Reading an antibody interface on an AlpA-family protein, one variant at a time

The surface covered here is mostly helical, with a few neighboring loops. It is rich in positive charge, broken up by an acidic residue, several small hydroxyl side chains and an exposed tryptophan. It belongs to an AlpA family phage regulatory protein from the Alteromonas/Salinimonas group, and the sequence may be one domain of it. All structures and binding effects below are computed, not measured.

Target sequence: MQSSISILKQCEVLEITRQSSTTLWRQVKAGTFSPPIQIGAKATGYIKDEVNAVLTARSIGMPEKELKALVKKLVAQRKERANRLLETIAA

The binder is an antibody Fv. H: marks its heavy chain and L: its light chain, each numbered sequentially; residues without a prefix belong to the target.

Starting template: VH: EVQLVESGGGLVQPGRSLRLSCAASGFTFSDFAMHWVRQAPGKGLEWVSGISPSGRKIDYADSVKGRFTISRDNAKNSLYLQMNSLRAEDTALYYCAKLDFEIGSEEDNEYYWGQGTLVTVSS VL: DIQMTQSPSSLSASVGDRVTITCRASQSIDEGLNWFQHKPGKAPKLLIYGADELQSGVPSRFSGSGSGTDFTLTISSLQPEDFATYYCQQNHGLLPRTFGQGTKLEIK

In silico complex, binder last:
Amino acid sequence: MQSSISILKQCEVLEITRQSSTTLWRQVKAGTFSPPIQIGAKATGYIKDEVNAVLTARSIGMPEKELKALVKKLVAQRKERANRLLETIAA
Amino acid sequence: EVQLVESGGGLVQPGRSLRLSCAASGFTFSDFAMHWVRQAPGKGLEWVSGISPSGRKIDYADSVKGRFTISRDNAKNSLYLQMNSLRAEDTALYYCAKLDFEIGSEEDNEYYWGQGTLVTVSS
Amino acid sequence: DIQMTQSPSSLSASVGDRVTITCRASQSIDEGLNWFQHKPGKAPKLLIYGADELQSGVPSRFSGSGSGTDFTLTISSLQPEDFATYYCQQNHGLLPRTFGQGTKLEIK
């Protein structure tokens, strides 16, 4: 498995989703889209795999409650992966 | 400092053409959709056209479809409006505008407007 | 195209008054609605984005509400500098940024 993290700029996400930045922000705030990550002091980005997961869920008409649960799971997976990596480095 | 500077306005006869330009600086131009907005004398603001960051997606107000063409050159940080078959009702001050920002960004937290360029269509 | 209709077209009010301006979209735009203030000779100023979020540097006497097709801008206590033309603007999709026809707020 090739391990790489791909980051999308907000403008790339907006062009794919055909949404305004305000609409995307509302979805993030509502928990129906994966939130961005900080990639620099003045820059943010979206994890491509998480964007794809949300888009796939929307393409099958996933109900809002389930979509929120998916987004929570995606965010929780970030922390789990980071914790496992830190444990490995400390060993 | 963000600047949007329009040019190319002037007096033209009905049925003629005019090309507007907008030079952008002070922000990453290629990251944002860009727009033309106009205001006819004594009238309100009217959105005219918009173009996506990549230039692949374009939309127009019904009043200008088929007559106006929006384009951009990201290498030159420039936005354009080709206006053909001009009519008297196209007389207006034309603004170049950035009508989005990255919410939560310290650097990109505002909308920006140019000073406008005046187009007068009169016989 | 989504049409944006403001009411009223003009309004006379006194300093200290509470003012309400409404905007209706021809189809649902969820919360994709901005409010602008425009004074002659100046660039339009963003007041409210996302229907109810106050833009940085805008006084708290301004507030917005609504979702779907019906939206309201409220100024809780008018100040002398608030006499201007106000526009709602659709900001739901990638490109269209359709404005309402405007509401001119004049001193009584």

In the starting model, H:D31 forms a salt bridge with K9, while H:S52, H:S54 and H:K57 gather around E15. The long third heavy loop runs past S21, W25, T44 and K42. On the light chain, L:D52 and L:E53 pair with R26 and K29, L:N91 and L:H92 reach S20, T22 and T23, and L:L94 lies over L14, E15 and R18. Each variant is compared with the current template, which changes only when a variant is predicted to improve on it.

1. The first variant is H:E102G/L:N91S. It is predicted to be strongly deleterious, so the template stays. In the template, H:E102 packs against Q10 and hydrogen-bonds to T44, and L:N91 hydrogen-bonds to T22 and, through its backbone, to S20. The variant's model is too uncertain to show what replaces these contacts. Both swaps shorten a polar side chain, which may cost contacts, but the pair cannot say which one matters.

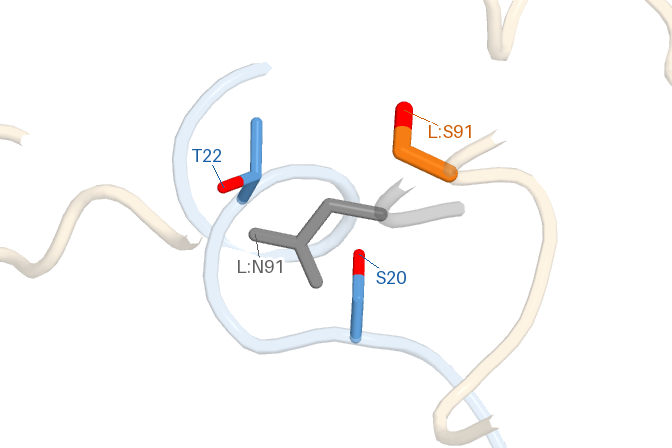
L:N91S beside S20 and T22, with the old side chain in gray, the new one in orange and the target in blue. Here and below, any dashes link polar atoms that lie close in one sampled model; only those that persist from model to model count as bonds in the text.

2. Next comes H:D31E. The swap is predicted to be neutral, and the template is kept. H:D31 sits in the first heavy loop, bridging K9 and packing on C11; glutamate does both as well. The likely reason is that the negative charge is preserved, with only a slightly longer side chain.

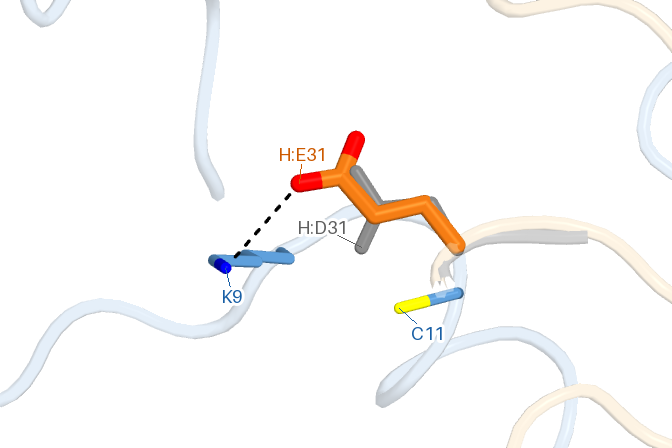
H:D31E beside K9 and C11.

3. The variant H:F101Y/H:E102S alters two neighbors in the third heavy loop. Computed binding goes down sharply, and the template is unchanged. H:F101 contacts S21 through a backbone hydrogen bond, while H:E102 touches Q10 and T44. No reliable arrangement emerges for the new pair. Serine lacks glutamate's charge and reach, a plausible part of the loss, though the tyrosine cannot be cleared.

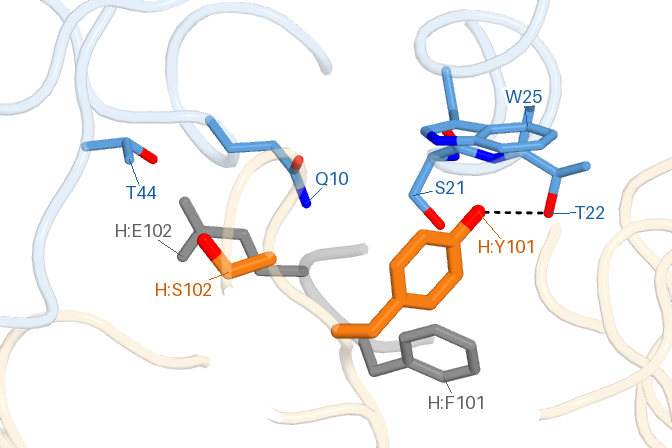
H:F101Y and H:E102S near Q10, S21, T22, W25 and T44.

4. H:E102P tests that position alone. The modelled interaction gets much weaker, and the template remains. The glutamate's packing on Q10 and hydrogen bond to T44 have no dependable counterpart in the new model. Proline removes the acidic side chain and also stiffens the loop; either could be responsible.

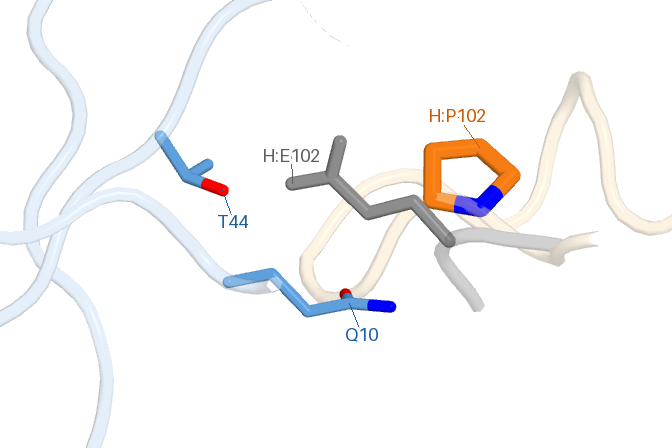
H:E102P beside Q10 and T44.

5. In the third light loop, the swap is L:L94I. It is predicted to be deleterious, and the template stands. Leucine packs on L14, E15 and R18, and its backbone pairs with that of R18. Isoleucine keeps the backbone pairing and the R18 contact but loses L14 and E15. New packing by H:P53 on E15 and L:Y49 on T22 does not make up for it. The side chains are equally greasy, so the difference in shape probably matters.

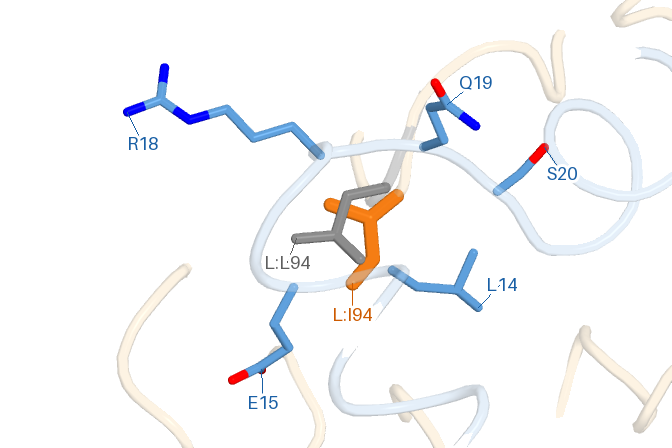
L:L94I among L14, E15, R18, Q19 and S20.

6. L:L94K puts a charged side chain at the same place. Computed binding goes down by a large margin, leaving the template as it was. The leucine's contacts cannot be traced in the variant, whose placement is unreliable. Lysine would bring positive charge close to R18 and polarity close to L14, a likely mismatch.

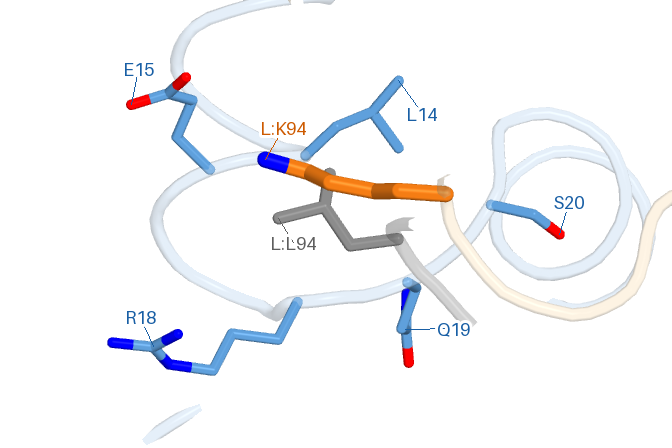
L:L94K among L14, E15, R18, Q19 and S20.

7. The variant L:A51F/L:L94R is also predicted to be far weaker, and it is not carried forward. L:A51, in the second light loop, has no steady target contact in the template, whereas L:L94 has the packing already described. The variant gives no trustworthy view of either new residue. Arginine near R18 raises the same charge concern as lysine, but the bulky phenylalanine may also contribute.

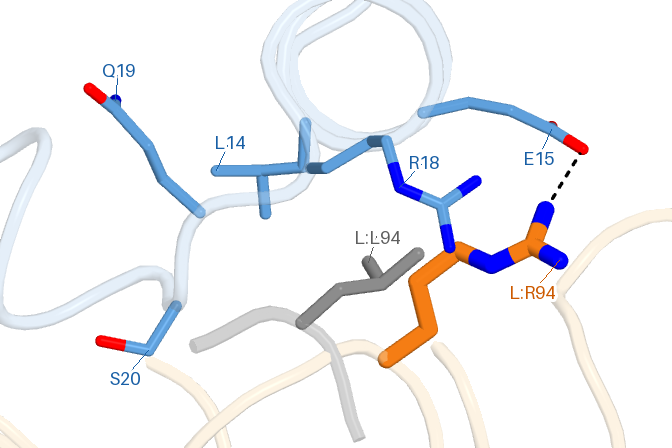
L:L94R among L14, E15, R18, Q19 and S20.

8. L:R97H lies at the edge of the third light loop. The swap is predicted to be deleterious, so the template holds. L:R97 makes only slight contact with S20, and histidine makes none that lasts. L:L94 also loses its packing on L14, so the harm may come indirectly, through the neighboring residue.

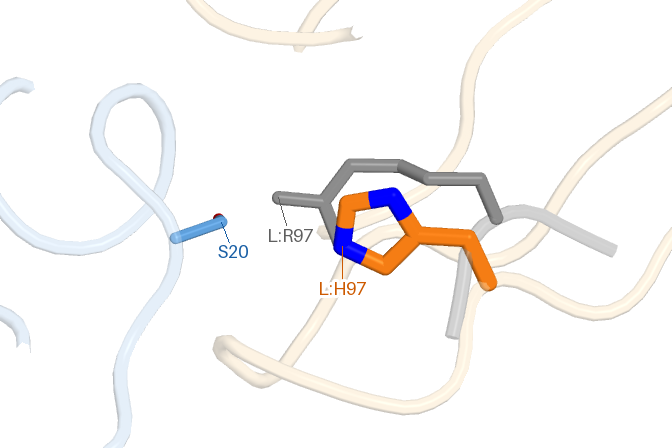
L:R97H beside S20.

9. With L:G50A/L:L94H, the modelled interaction gets weaker, and the template is retained. L:A50 packs on W25 but loses the glycine's backbone hydrogen bond to R26. L:H94 keeps the leucine's contacts and adds Q19. Elsewhere, H:S52 loses its hydrogen bond to E15 and L:H92 its backbone pairing with S20, while H:P53, H:I103 and H:Y111 gain contacts. This mixed picture does not settle the cause.

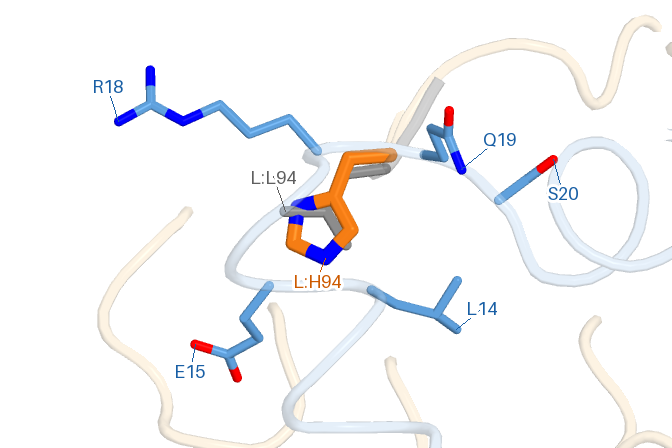
L:L94H among L14, E15, R18, Q19 and S20.

10. H:K57I changes the second heavy loop. It is predicted to be beneficial and becomes the template. The lysine hydrogen-bonds to the backbone of E15 and packs on R18, a residue of like charge. Isoleucine gives up the hydrogen bond but packs on both E15 and R18. Relief from the repulsion between positive charges is the likely gain.

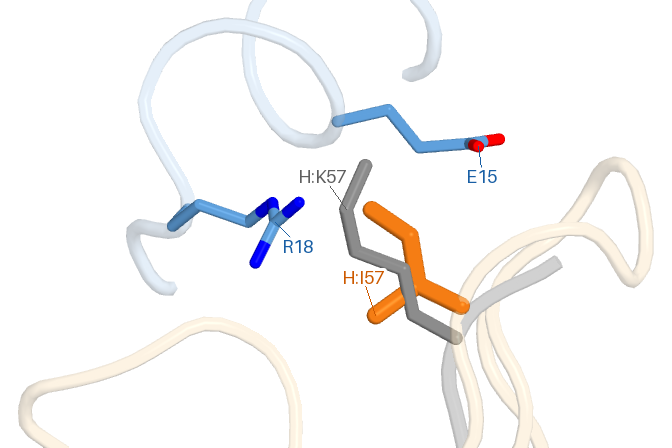
H:K57I beside E15 and R18.

11. On this new template, H:S54G/L:E53Y is predicted to be deleterious, and H:K57I alone is carried on. H:G54 keeps the backbone hydrogen bond to E15 but loses the one made by the serine side chain. L:Y53 still packs on W25 but gives up salt bridges with R26 and K29. Lost polar and charged contacts fit the result, though the two swaps' shares are unknown.

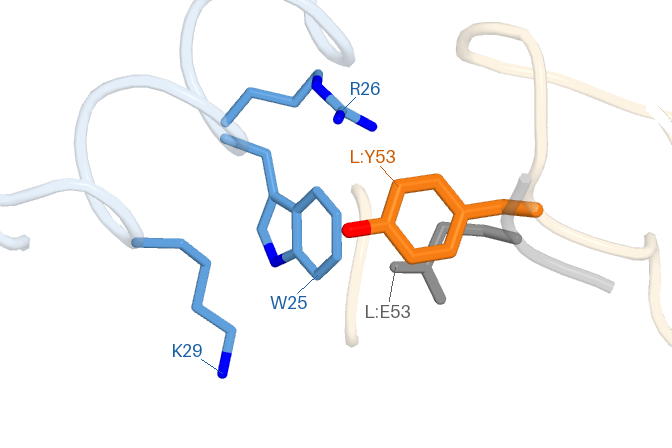
L:E53Y beside W25, R26 and K29.

12. The variant L:E31G/L:H92K works on two light-chain loops. Computed binding goes up, and both swaps join the template. L:G31 nearly loses touch with R26, which L:E31 packed on, and L:E53 drops its salt bridge with R26. L:K92 keeps the histidine's backbone hydrogen bonds to S20 and T23, and L:N91 gains a hydrogen bond to T22. These modest changes do not clearly explain the improvement, nor do they separate the swaps.

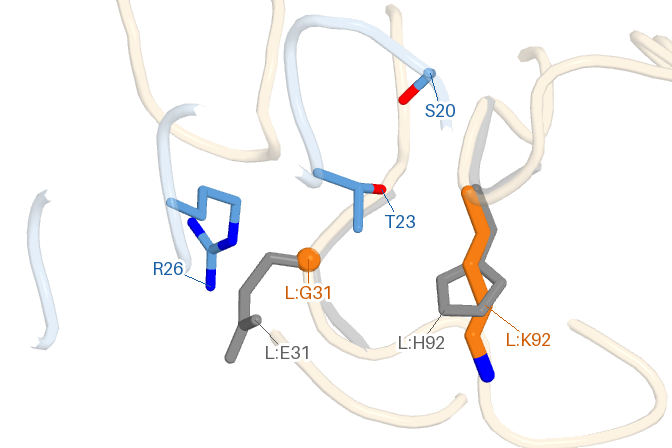
L:H92K and L:E31G near S20, T23 and R26.

13. H:D31F/H:S54Q is predicted to weaken the interaction, and the template does not change. H:F31 packs on K9 but cannot form the aspartate's salt bridge, and contact with C11 disappears. H:Q54 loses both of the serine's hydrogen bonds to E15. H:R56 gains a salt bridge with E15, yet H:S52 stops packing there. Losing the negative charge opposite K9 is a reasonable suspect, but the swaps were made together.

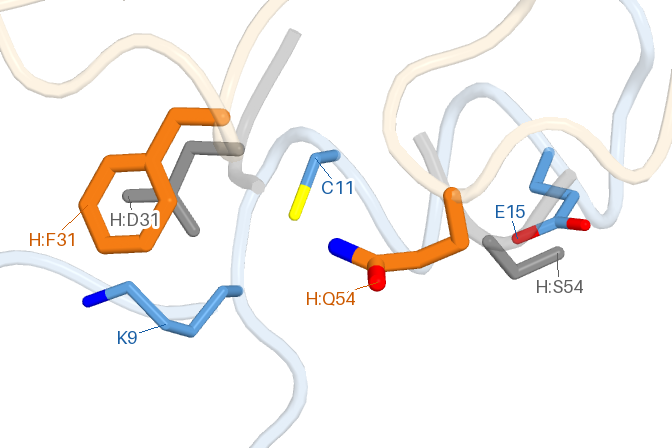
H:D31F and H:S54Q near K9, C11 and E15.

14. H:P53S/L:G31E restores the original glutamate at L:31. Together the swaps are predicted to be neutral, and the template keeps H:P53 and L:G31. H:S53 still packs on C11 and adds backbone and side-chain hydrogen bonds to E15; L:E31 packs on R26 again. H:D31, however, loses its packing on C11. Gains and losses may roughly cancel.

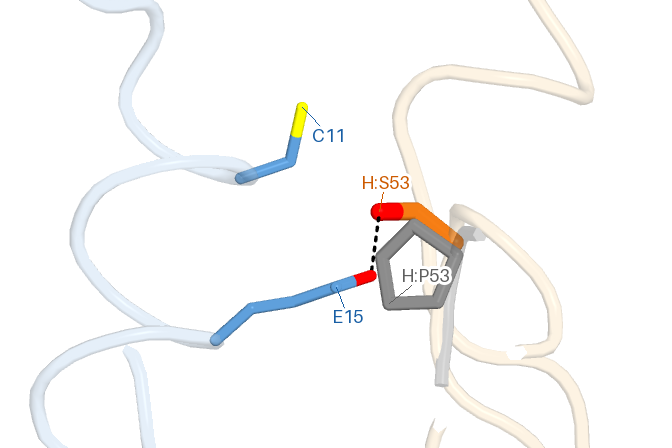
H:P53S beside C11 and E15.

15. L:G32S/L:Y49H changes the first light loop and a nearby framework position. The modelled interaction gets stronger, and the pair enters the template. L:G32 has no steady target contact, but L:S32 hydrogen-bonds to T23. L:Y49 only grazes T22, whereas L:H49 hydrogen-bonds to it and packs on T22 and W25. H:F101 also packs on W25, while H:D31 loses C11 and H:E102 loses Q10. The added polar and aromatic contacts plausibly help, but credit belongs to the pair.

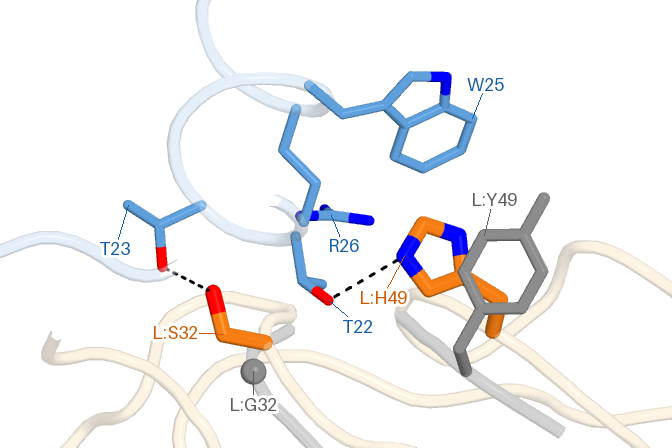
L:Y49H and L:G32S near T22, T23, W25 and R26.

This last template is the best design overall, predicted to bind far more strongly than the start. It carries H:K57I, L:E31G, L:G32S, L:Y49H and L:H92K.

Final design: VH: EVQLVESGGGLVQPGRSLRLSCAASGFTFSDFAMHWVRQAPGKGLEWVSGISPSGRIIDYADSVKGRFTISRDNAKNSLYLQMNSLRAEDTALYYCAKLDFEIGSEEDNEYYWGQGTLVTVSS VL: DIQMTQSPSSLSASVGDRVTITCRASQSIDGSLNWFQHKPGKAPKLLIHGADELQSGVPSRFSGSGSGTDFTLTISSLQPEDFATYYCQQNKGLLPRTFGQGTKLEIK

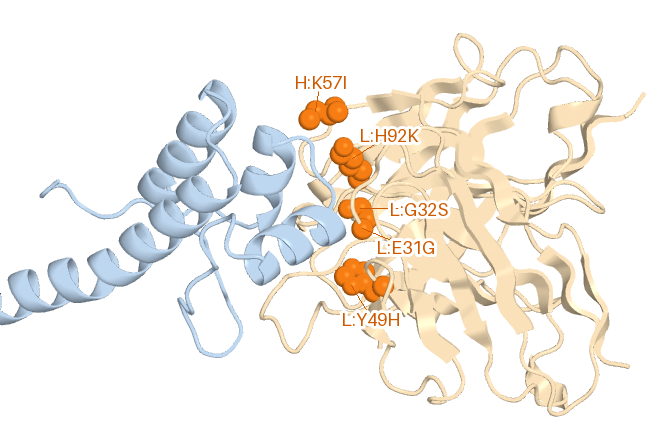
The whole final complex, with the target in pale blue, the binder in pale orange and the side chains that differ from the start as orange spheres.

What does this target want from a binder? The predictions favor an acid at H:31 to meet K9: aspartate and glutamate look equivalent, while phenylalanine appears only in a weaker pair. Around E15, they favor keeping the small, polar H:S54, since glycine and glutamine both occur in weaker pairs. At H:57, beside R18, a greasy side chain is preferred to a positive one.

H:E102 is best left alone: glycine, serine and proline all accompany large predicted losses, though only proline was tried by itself. L:L94 also merits protection. Isoleucine and lysine each weaken computed binding on their own, and arginine and histidine do so in pairs, so added positive charge near R18 is a particular risk.

Near T22, T23 and W25, the predictions favor small polar or aromatic side chains able to hydrogen-bond, as with L:S32 and L:H49, credited jointly. Keeping the acid at L:53 near K29 seems prudent, though its replacement was tried only in a pair. L:E31 appears dispensable, despite facing R26. Contacts alone are an imperfect guide: some variants gain them and are still predicted to bind no better.